Nanobody variants against a MarR family transcriptional regulator

The target is a DNA-binding MarR family transcriptional regulator from Sphingosinicella.

Target sequence: MGPIRLDTFLPYRFAVLSDRLSQRLAQVYEGCGLSSPQWRVLAAVAEKPGRSAQDVVRMTPMEKATVSRAVSALIARGLLRREADDRDGRTSRLTLTGEGERLYGEIAPGVLGVEADIAARCDKAGMLAAIDAIEAGLAAQLEDAAVDTVPARG

Starting nanobody, numbered sequentially like the target: QWQLVESGGGLVQAGGSLRLSCTASGFTIDDYVMGWYRQTAGNEREWVAFINSGGVTFYADSVKGRFTISRDNAKNTVYLQMNSLKPEDTAVYYCAAIESGMRRPPVYWGQGTPVTVSS

Predicted structure:
């Protein structure tokens, strides 16, 4: 039995593709002085204002320290604002400032253009469906699942 | 307050049919991968069928051609039509909702609905 052939090994191919896609996207926003972690945080908060740094760690492949540094840099640059969560005084909510919204609006069309070019080269709906099936299987196997069914109290 | 409630389980003779329903409350299923798992005593839950937010379906080999998953986002409900049932299909069936594209996705489970297929 020979070694694993990396060019046909899906975990390797996905890792390499992800890195190459990140490099391509960085070309869109690097002239605005943003790193990839900073862009990812900005985009996550733009998508759903009020996300915490912990939400970003849970949803993205970035480590906690990387997210924390990106958040701090974005706040220091006046692009993000941290607000206390009224329901939980220990959780900070992130929102874009007016300048953050302006910069996001300047960058987002170029990022969408990159995505459109990628989508033109493949069956995007089929690809997303295959990814969903793989992710659903992995969710049960990695035991990161949270069971939060409402108890039969009422 | 998030809840998935399964219904439609019961006792059925081999060769028969059942239709399971799973209705979500406290959230909308629109952007979730919805699925069905089943579990027999002493075994791990096994995957049965998934349907993504765009309506594309996937089935375990053991149920292909006999089971059909569907979703009705307007009713916030996912269905499993089970035809040509076999005694091997006897299990507790669980509905699941999985958020797409998350590094650490929570899996939201229903409480389960028992299905018994007699020979």
């Amino acid at each position: 039995m020979g070694p694993i052939r990396l060019d046909t090994f899906l975990p390797y191919r996905f890792a390499v593709l992800s890195d190459r896609l990140s490099q391509r996207l960085a070309q869109v926003y690097e002239g605005c002085g943003l790193s990839s972690p900073q862009w990812r945080v900005l985009a996550a908060v733009a998508e759903k204002p009020g996300r915490s740094a912990q939400d970003v760690v849970r949803m993205t492949p970035m480590e906690k320290a990387t997210v924390s540094r990106a958040v701090s840099a974005l706040i220091a640059r006046g692009l993000l604002r941290r607000e206390a969560d009224d329901r939980d005084g220990r959780t900070s909510r992130l929102t874009l400032t007016g300048e953050g919204e302006r910069l996001y609006g300047e960058i987002a069309p170029g990022v969408l253009g990159v995505e459109a070019d990628i989508a033109a080269r493949c069956d995007k709906a089929g690809m997303l469906a295959a990814i969903d099936a793989i992710e659903a299987g992995l969710a049960a196997q990695l035991e990161d699942a949270a069971v939060d069914t409402v108890p039969a109290r009422g | 307050q998030w809840q998935l409630v399964e219904s439609g389980g019961g006792l059925v003779q081999a060769g028969g049919s059942l239709r399971l329903s799973c209705t979500a409350s406290g959230f909308t299923i629109d952007d979730y991968v919805m699925g069905w798992y089943r579990q027999t005593a002493g075994n791990e839950r096994e995957w049965v069928a998934f349907i993504n937010s765009g309506g594309v379906t996937f089935y375990a080999d053991s149920v292909k051609g006999r089971f059909t998953i569907s979703r009705d986002n307007a009713k916030n409900t996912v269905y499993l039509q089970m035809n040509s049932l076999k005694p091997e299909d006897t299990a507790v069936y669980y509905c699941a909702a999985i958020e797409s594209g998350m590094r650490r996705p929570p899996v939201y489970w229903g409480q389960g609905t028992p299905v018994t297929v007699s020979s």

All structures and binding outcomes here are computed predictions, not measurements.

What does Val33His, in the binder's CDR1, do to the starting design?

Result: Predicted affinity is lower. Val33 rests against target Asp132, while the histidine variant has no reliable pose. The larger ring may fit poorly there.

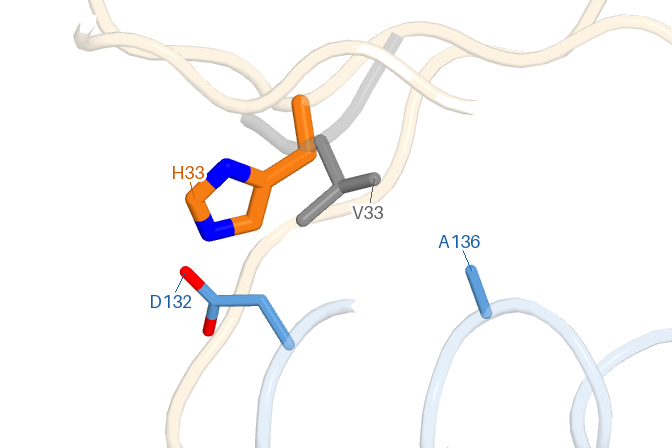
Val33His near target Asp132 and Ala136, with the old side chain gray, the new one orange and target residues blue. Throughout, dashed lines are the polar contacts of just the one model drawn; the text follows the consensus of the predictions, so the two can differ.

How does Asn52Arg, in CDR2, compare with the starting design?

Result: It is expected to reduce affinity. Asn52 packs against target Asp132 and hydrogen-bonds to it. Arginine could in principle pair with that acid, but may be too long; the variant's pose is too uncertain to tell.

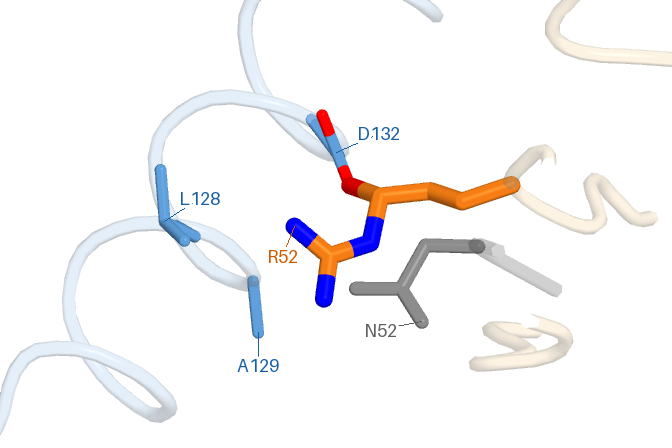
Asn52Arg with target Leu128, Ala129 and Asp132.

What follows from Val56His, also in CDR2?

Result: Predicted affinity is higher, and His56 is carried forward in the best design so far. Both residues lie against target Ala129. The ring may cover that small side chain better, though the contacts do not explain the gain.

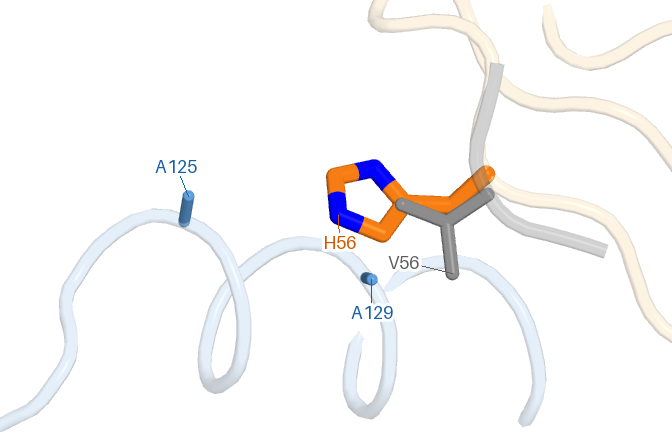
Val56His beside target Ala125 and Ala129.

With His56 in place, how does Gly101Ile in CDR3 fare?

Result: Predicted affinity is much lower. The Gly101 backbone hydrogen-bonds to target Glu135, and the variant cannot be placed with confidence. A branched side chain plausibly obstructs the close approach or loop shape that glycine allows.

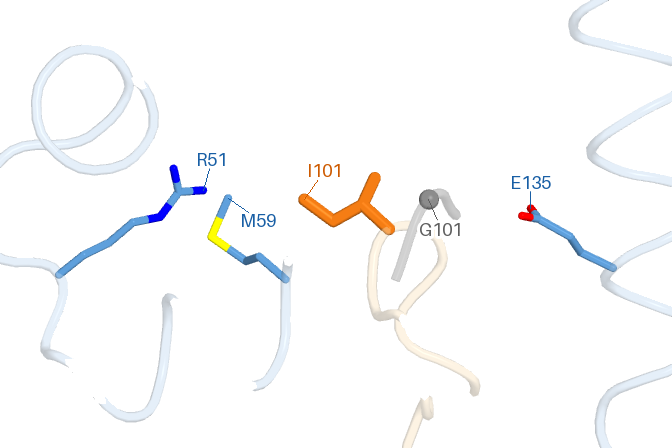
Gly101Ile with target Arg51, Met59 and Glu135.

What is the effect of Arg103Trp, further along CDR3?

Result: It is expected to reduce affinity greatly. On the target, Arg103 pairs its backbone with those of Arg58 and Met59, lies along Thr60 and Pro61, hydrogen-bonds to the Met62 backbone and forms a salt bridge with Glu63. The variant has no dependable pose, perhaps because a rigid, neutral ring cannot replace that reach and charge.

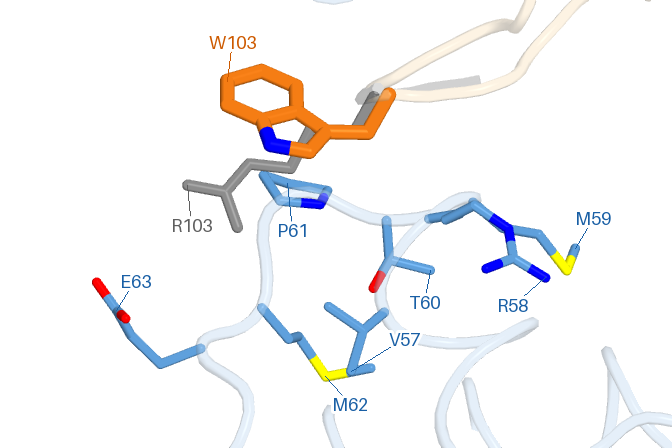
Arg103Trp beside the target stretch from Val57 to Glu63.

And what about Arg103Val?

Result: Predicted affinity is lower than for the best design so far, though less severely than with tryptophan. The pose is again uncertain. Valine also cannot form the salt bridge to target Glu63, but its smaller size may be easier to accommodate.

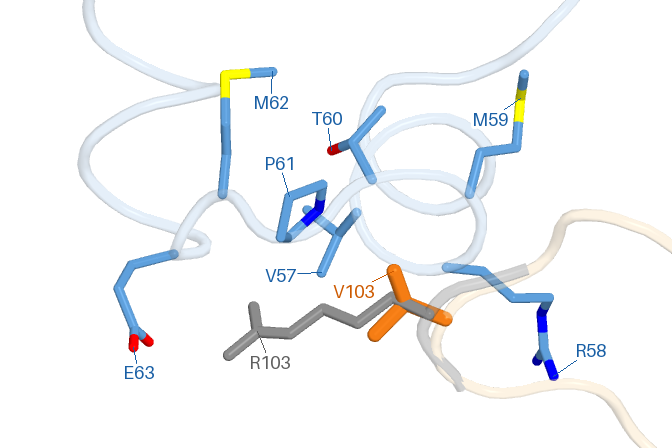
Arg103Val with target residues Val57 through Glu63.

Back in CDR2, how does Asn52Lys compare?

Result: Predicted affinity falls sharply, and no trustworthy pose emerges. Since both lysine and arginine do worse, the hydrogen bond to target Asp132 probably depends on asparagine's short geometry, for which opposite charge does not compensate.

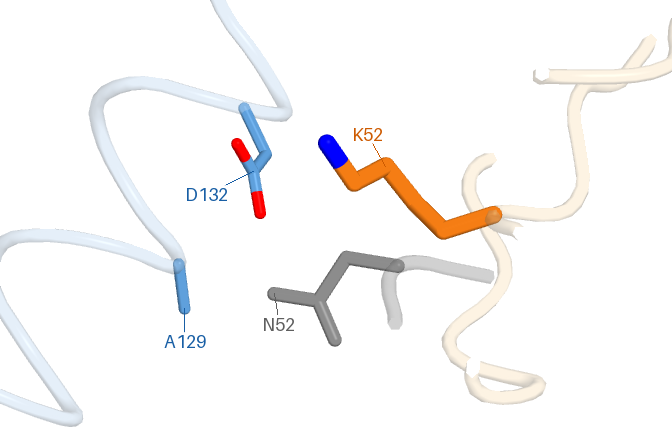
Asn52Lys near target Ala129 and Asp132.

What does Phe50Arg do in the same region?

Result: This replacement is expected to reduce affinity greatly. Phe50 covers target Ala136, whereas the variant's placement is unresolved. A charged group is probably costly to bury against this nonpolar helix face.

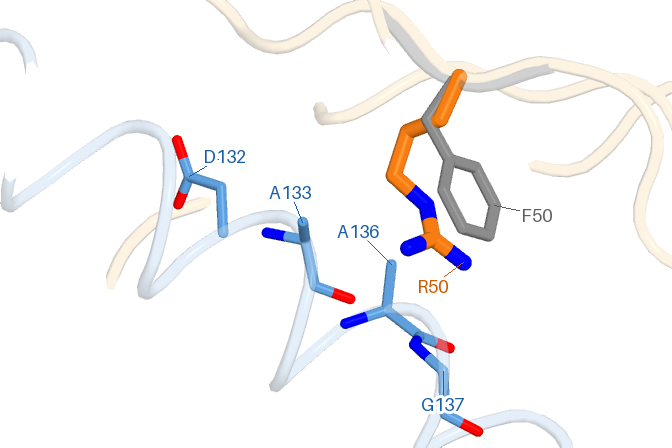
Phe50Arg, laid onto the earlier design's pose, with target Asp132, Ala133, Ala136 and Gly137.

How does Ile98Lys, in CDR3, fare?

Result: Predicted affinity is far lower. Ile98 also contacts target Ala136, and the lysine variant lacks a reliable pose. This again suggests that the alanine needs hydrophobic neighbours.

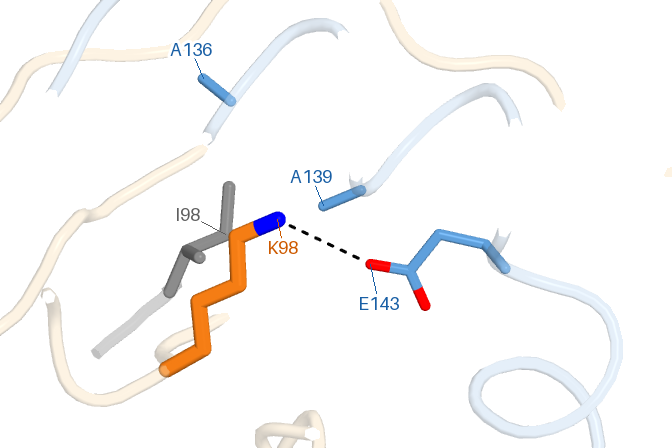
Ile98Lys with target Ala136, Ala139 and Glu143.

What happens when Phe58Tyr adds a hydroxyl in CDR2?

Result: The variant has lower predicted affinity. Phe58 sits against target Ala129 and Ala133, whose side chains offer a hydroxyl no partner. That may be the cause, but the tyrosine variant's pose is uncertain.

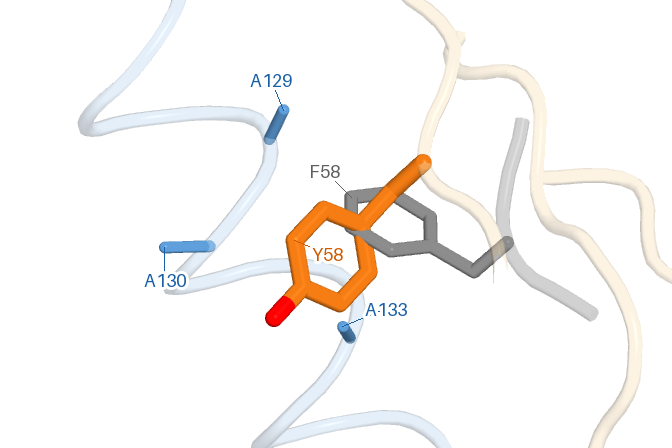
Phe58Tyr beside target Ala129, Ala130 and Ala133.

What is the effect of Pro106Arg in CDR3?

Result: It is expected to enhance affinity, so Arg106 joins His56 in the best design so far. Proline only grazes target Ala146, while arginine packs against target Val150 and Arg58, despite the latter's like charge. Binder Glu99 gains a salt bridge to that Arg58, and binder Arg104 gains a backbone hydrogen bond to it. These additions apparently outweigh both the repulsion and the loss of binder Ser100's hydrogen bond to target Asp132.

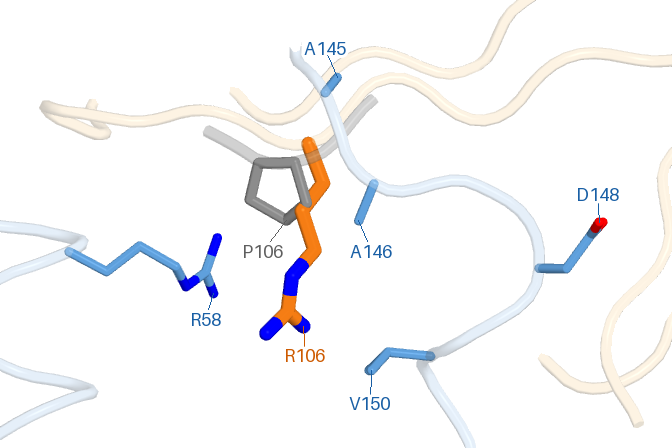
Pro106Arg with target Arg58, Ala146, Asp148 and Val150.

On this background, how does Ser100Lys in CDR3 compare?

Result: Predicted affinity rises, and Lys100 is kept too. Like the serine, it only brushes target Asp132 and Glu135, while binder Val33 gains contact with target Ala136. Longer-range attraction to those acids may help, although no salt bridge appears.

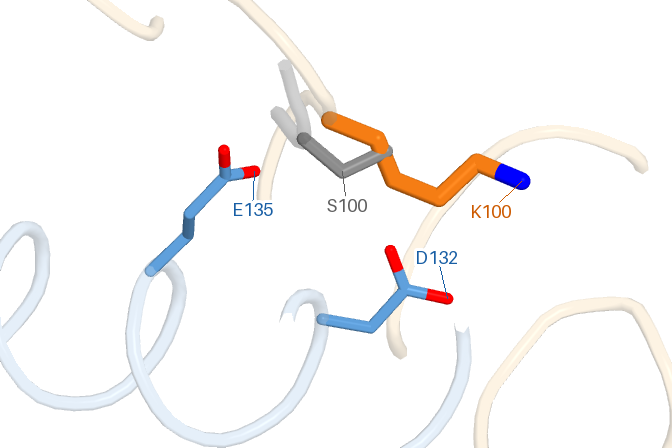
Ser100Lys near target Asp132 and Glu135.

What does shortening the neighbouring side chain, Glu99Asp, do?

Result: Predicted affinity is much lower. Either acid forms a salt bridge with target Arg58, but binder Val33 loses its contact with target Ala136. The shorter reach may pull the loop out of position, though the contacts hardly explain so large a drop.

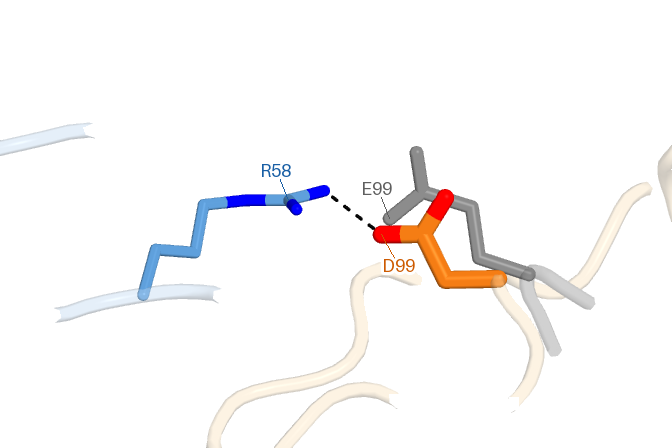
Glu99Asp with target Arg58.

How does Val107Ile, late in CDR3, fare?

Result: Predicted affinity is essentially unchanged, and valine stays. Val107 touches target Ala139 and Val147 and pairs backbones with target Val150. Isoleucine instead meets target Ala139, Ala140 and Glu143, while binder Tyr108 loses its contact with Val150. Gains on the helix seem to balance losses on the target's tail.

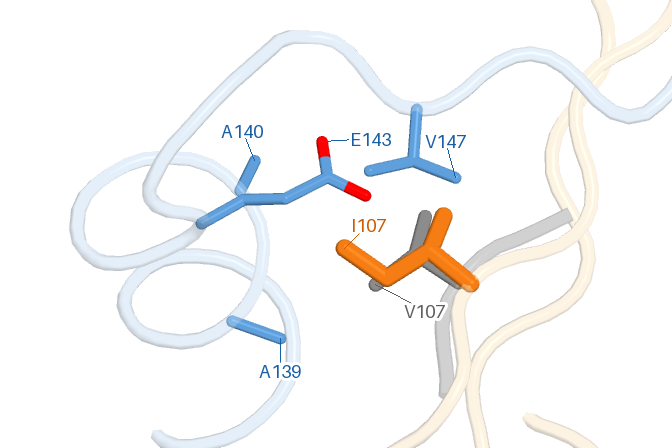
Val107Ile among target Ala139, Ala140, Glu143 and Val147.

Returning to CDR2, what follows from Phe50Asn?

Result: It is expected to reduce affinity. The phenyl ring lies over target Ala136 and Gly137, whereas asparagine scarcely reaches target Ala133 and Ala136. Together with the arginine variant, this suggests a need for a broad nonpolar surface.

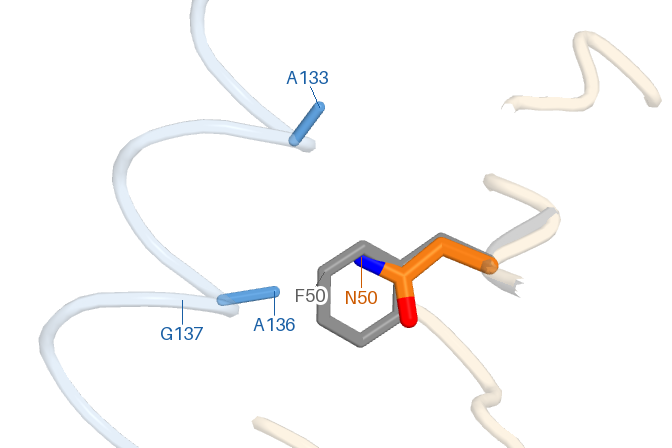
Phe50Asn beside target Ala133, Ala136 and Gly137.

What does Pro105Leu do in CDR3?

Result: Predicted affinity drops steeply. Leucine keeps proline's contact with target Ala139 and adds target Glu135, and binder Tyr37 gains a hydrogen bond to the target's Ala136 backbone. However, binder Val33 and Arg104 lose their packing against target Ala136 and Arg58, respectively. Proline may hold a loop shape that matters more than the added contacts.

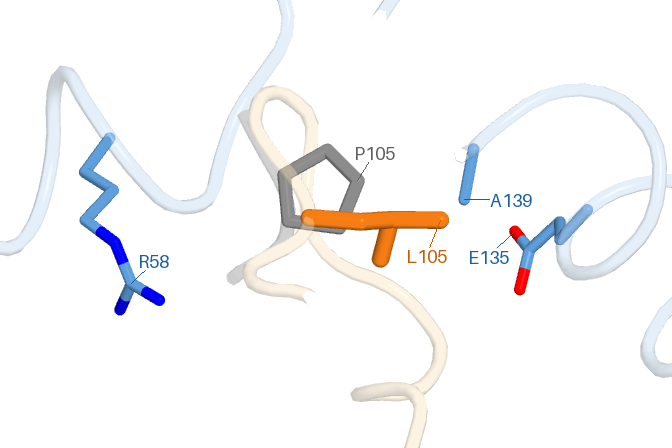
Pro105Leu with target Arg58, Glu135 and Ala139.

How does Val107Ala, in the same loop, compare with the best design so far?

Result: Its predicted affinity is lower. Valine's packing and backbone pairing give way to glancing contact with target Ala145, Ala146 and Val147. Binder Pro105 also loses target Ala139, and binder Tyr108 loses target Val150. Unlike isoleucine, alanine seems too small to offer anything in exchange.

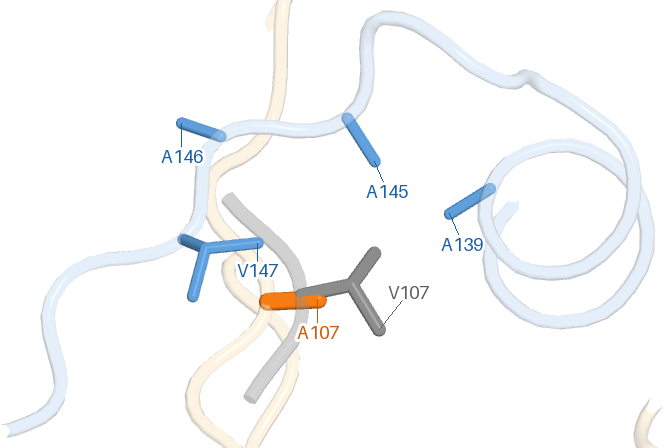
Val107Ala near target Ala139, Ala145, Ala146 and Val147.

The best design overall carries Val56His, Ser100Lys and Pro106Arg. Its predicted affinity is far higher than that of the start, and its interface is modelled with moderate confidence.

Final sequence: QWQLVESGGGLVQAGGSLRLSCTASGFTIDDYVMGWYRQTAGNEREWVAFINSGGHTFYADSVKGRFTISRDNAKNTVYLQMNSLKPEDTAVYYCAAIEKGMRRPRVYWGQGTPVTVSS

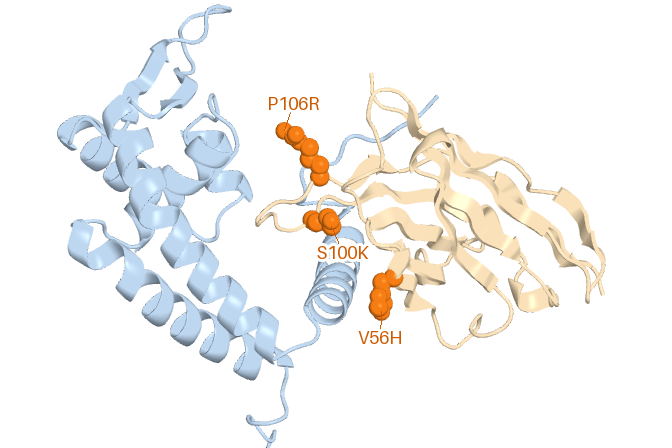
The whole final complex, with the target pale blue, the binder pale orange and side chains that differ from the start as orange spheres.

The predictions favor a binder that covers the target's alanine-rich helix, from Ala129 to Ala140, with nonpolar side chains: Val33, Phe50, Phe58, Ile98, Pro105, and valine or isoleucine at 107. Histidine is preferred to valine at binder position 56. Target Asp132 and Glu135 are best met by the binder's short Asn52 and the backbone of Gly101, with Lys100 nearby.

At the target's Arg58 to Glu63 segment, the predictions favor long, charged binder residues: Arg103 reaching Glu63, with Glu99 and Arg106 around Arg58. They disfavor positive charge at binder positions 50, 52 and 98, extra bulk at 33, 101 and 105, a hydroxyl at 58, smaller side chains at 50, 99 and 107, and hydrophobic replacements at 103.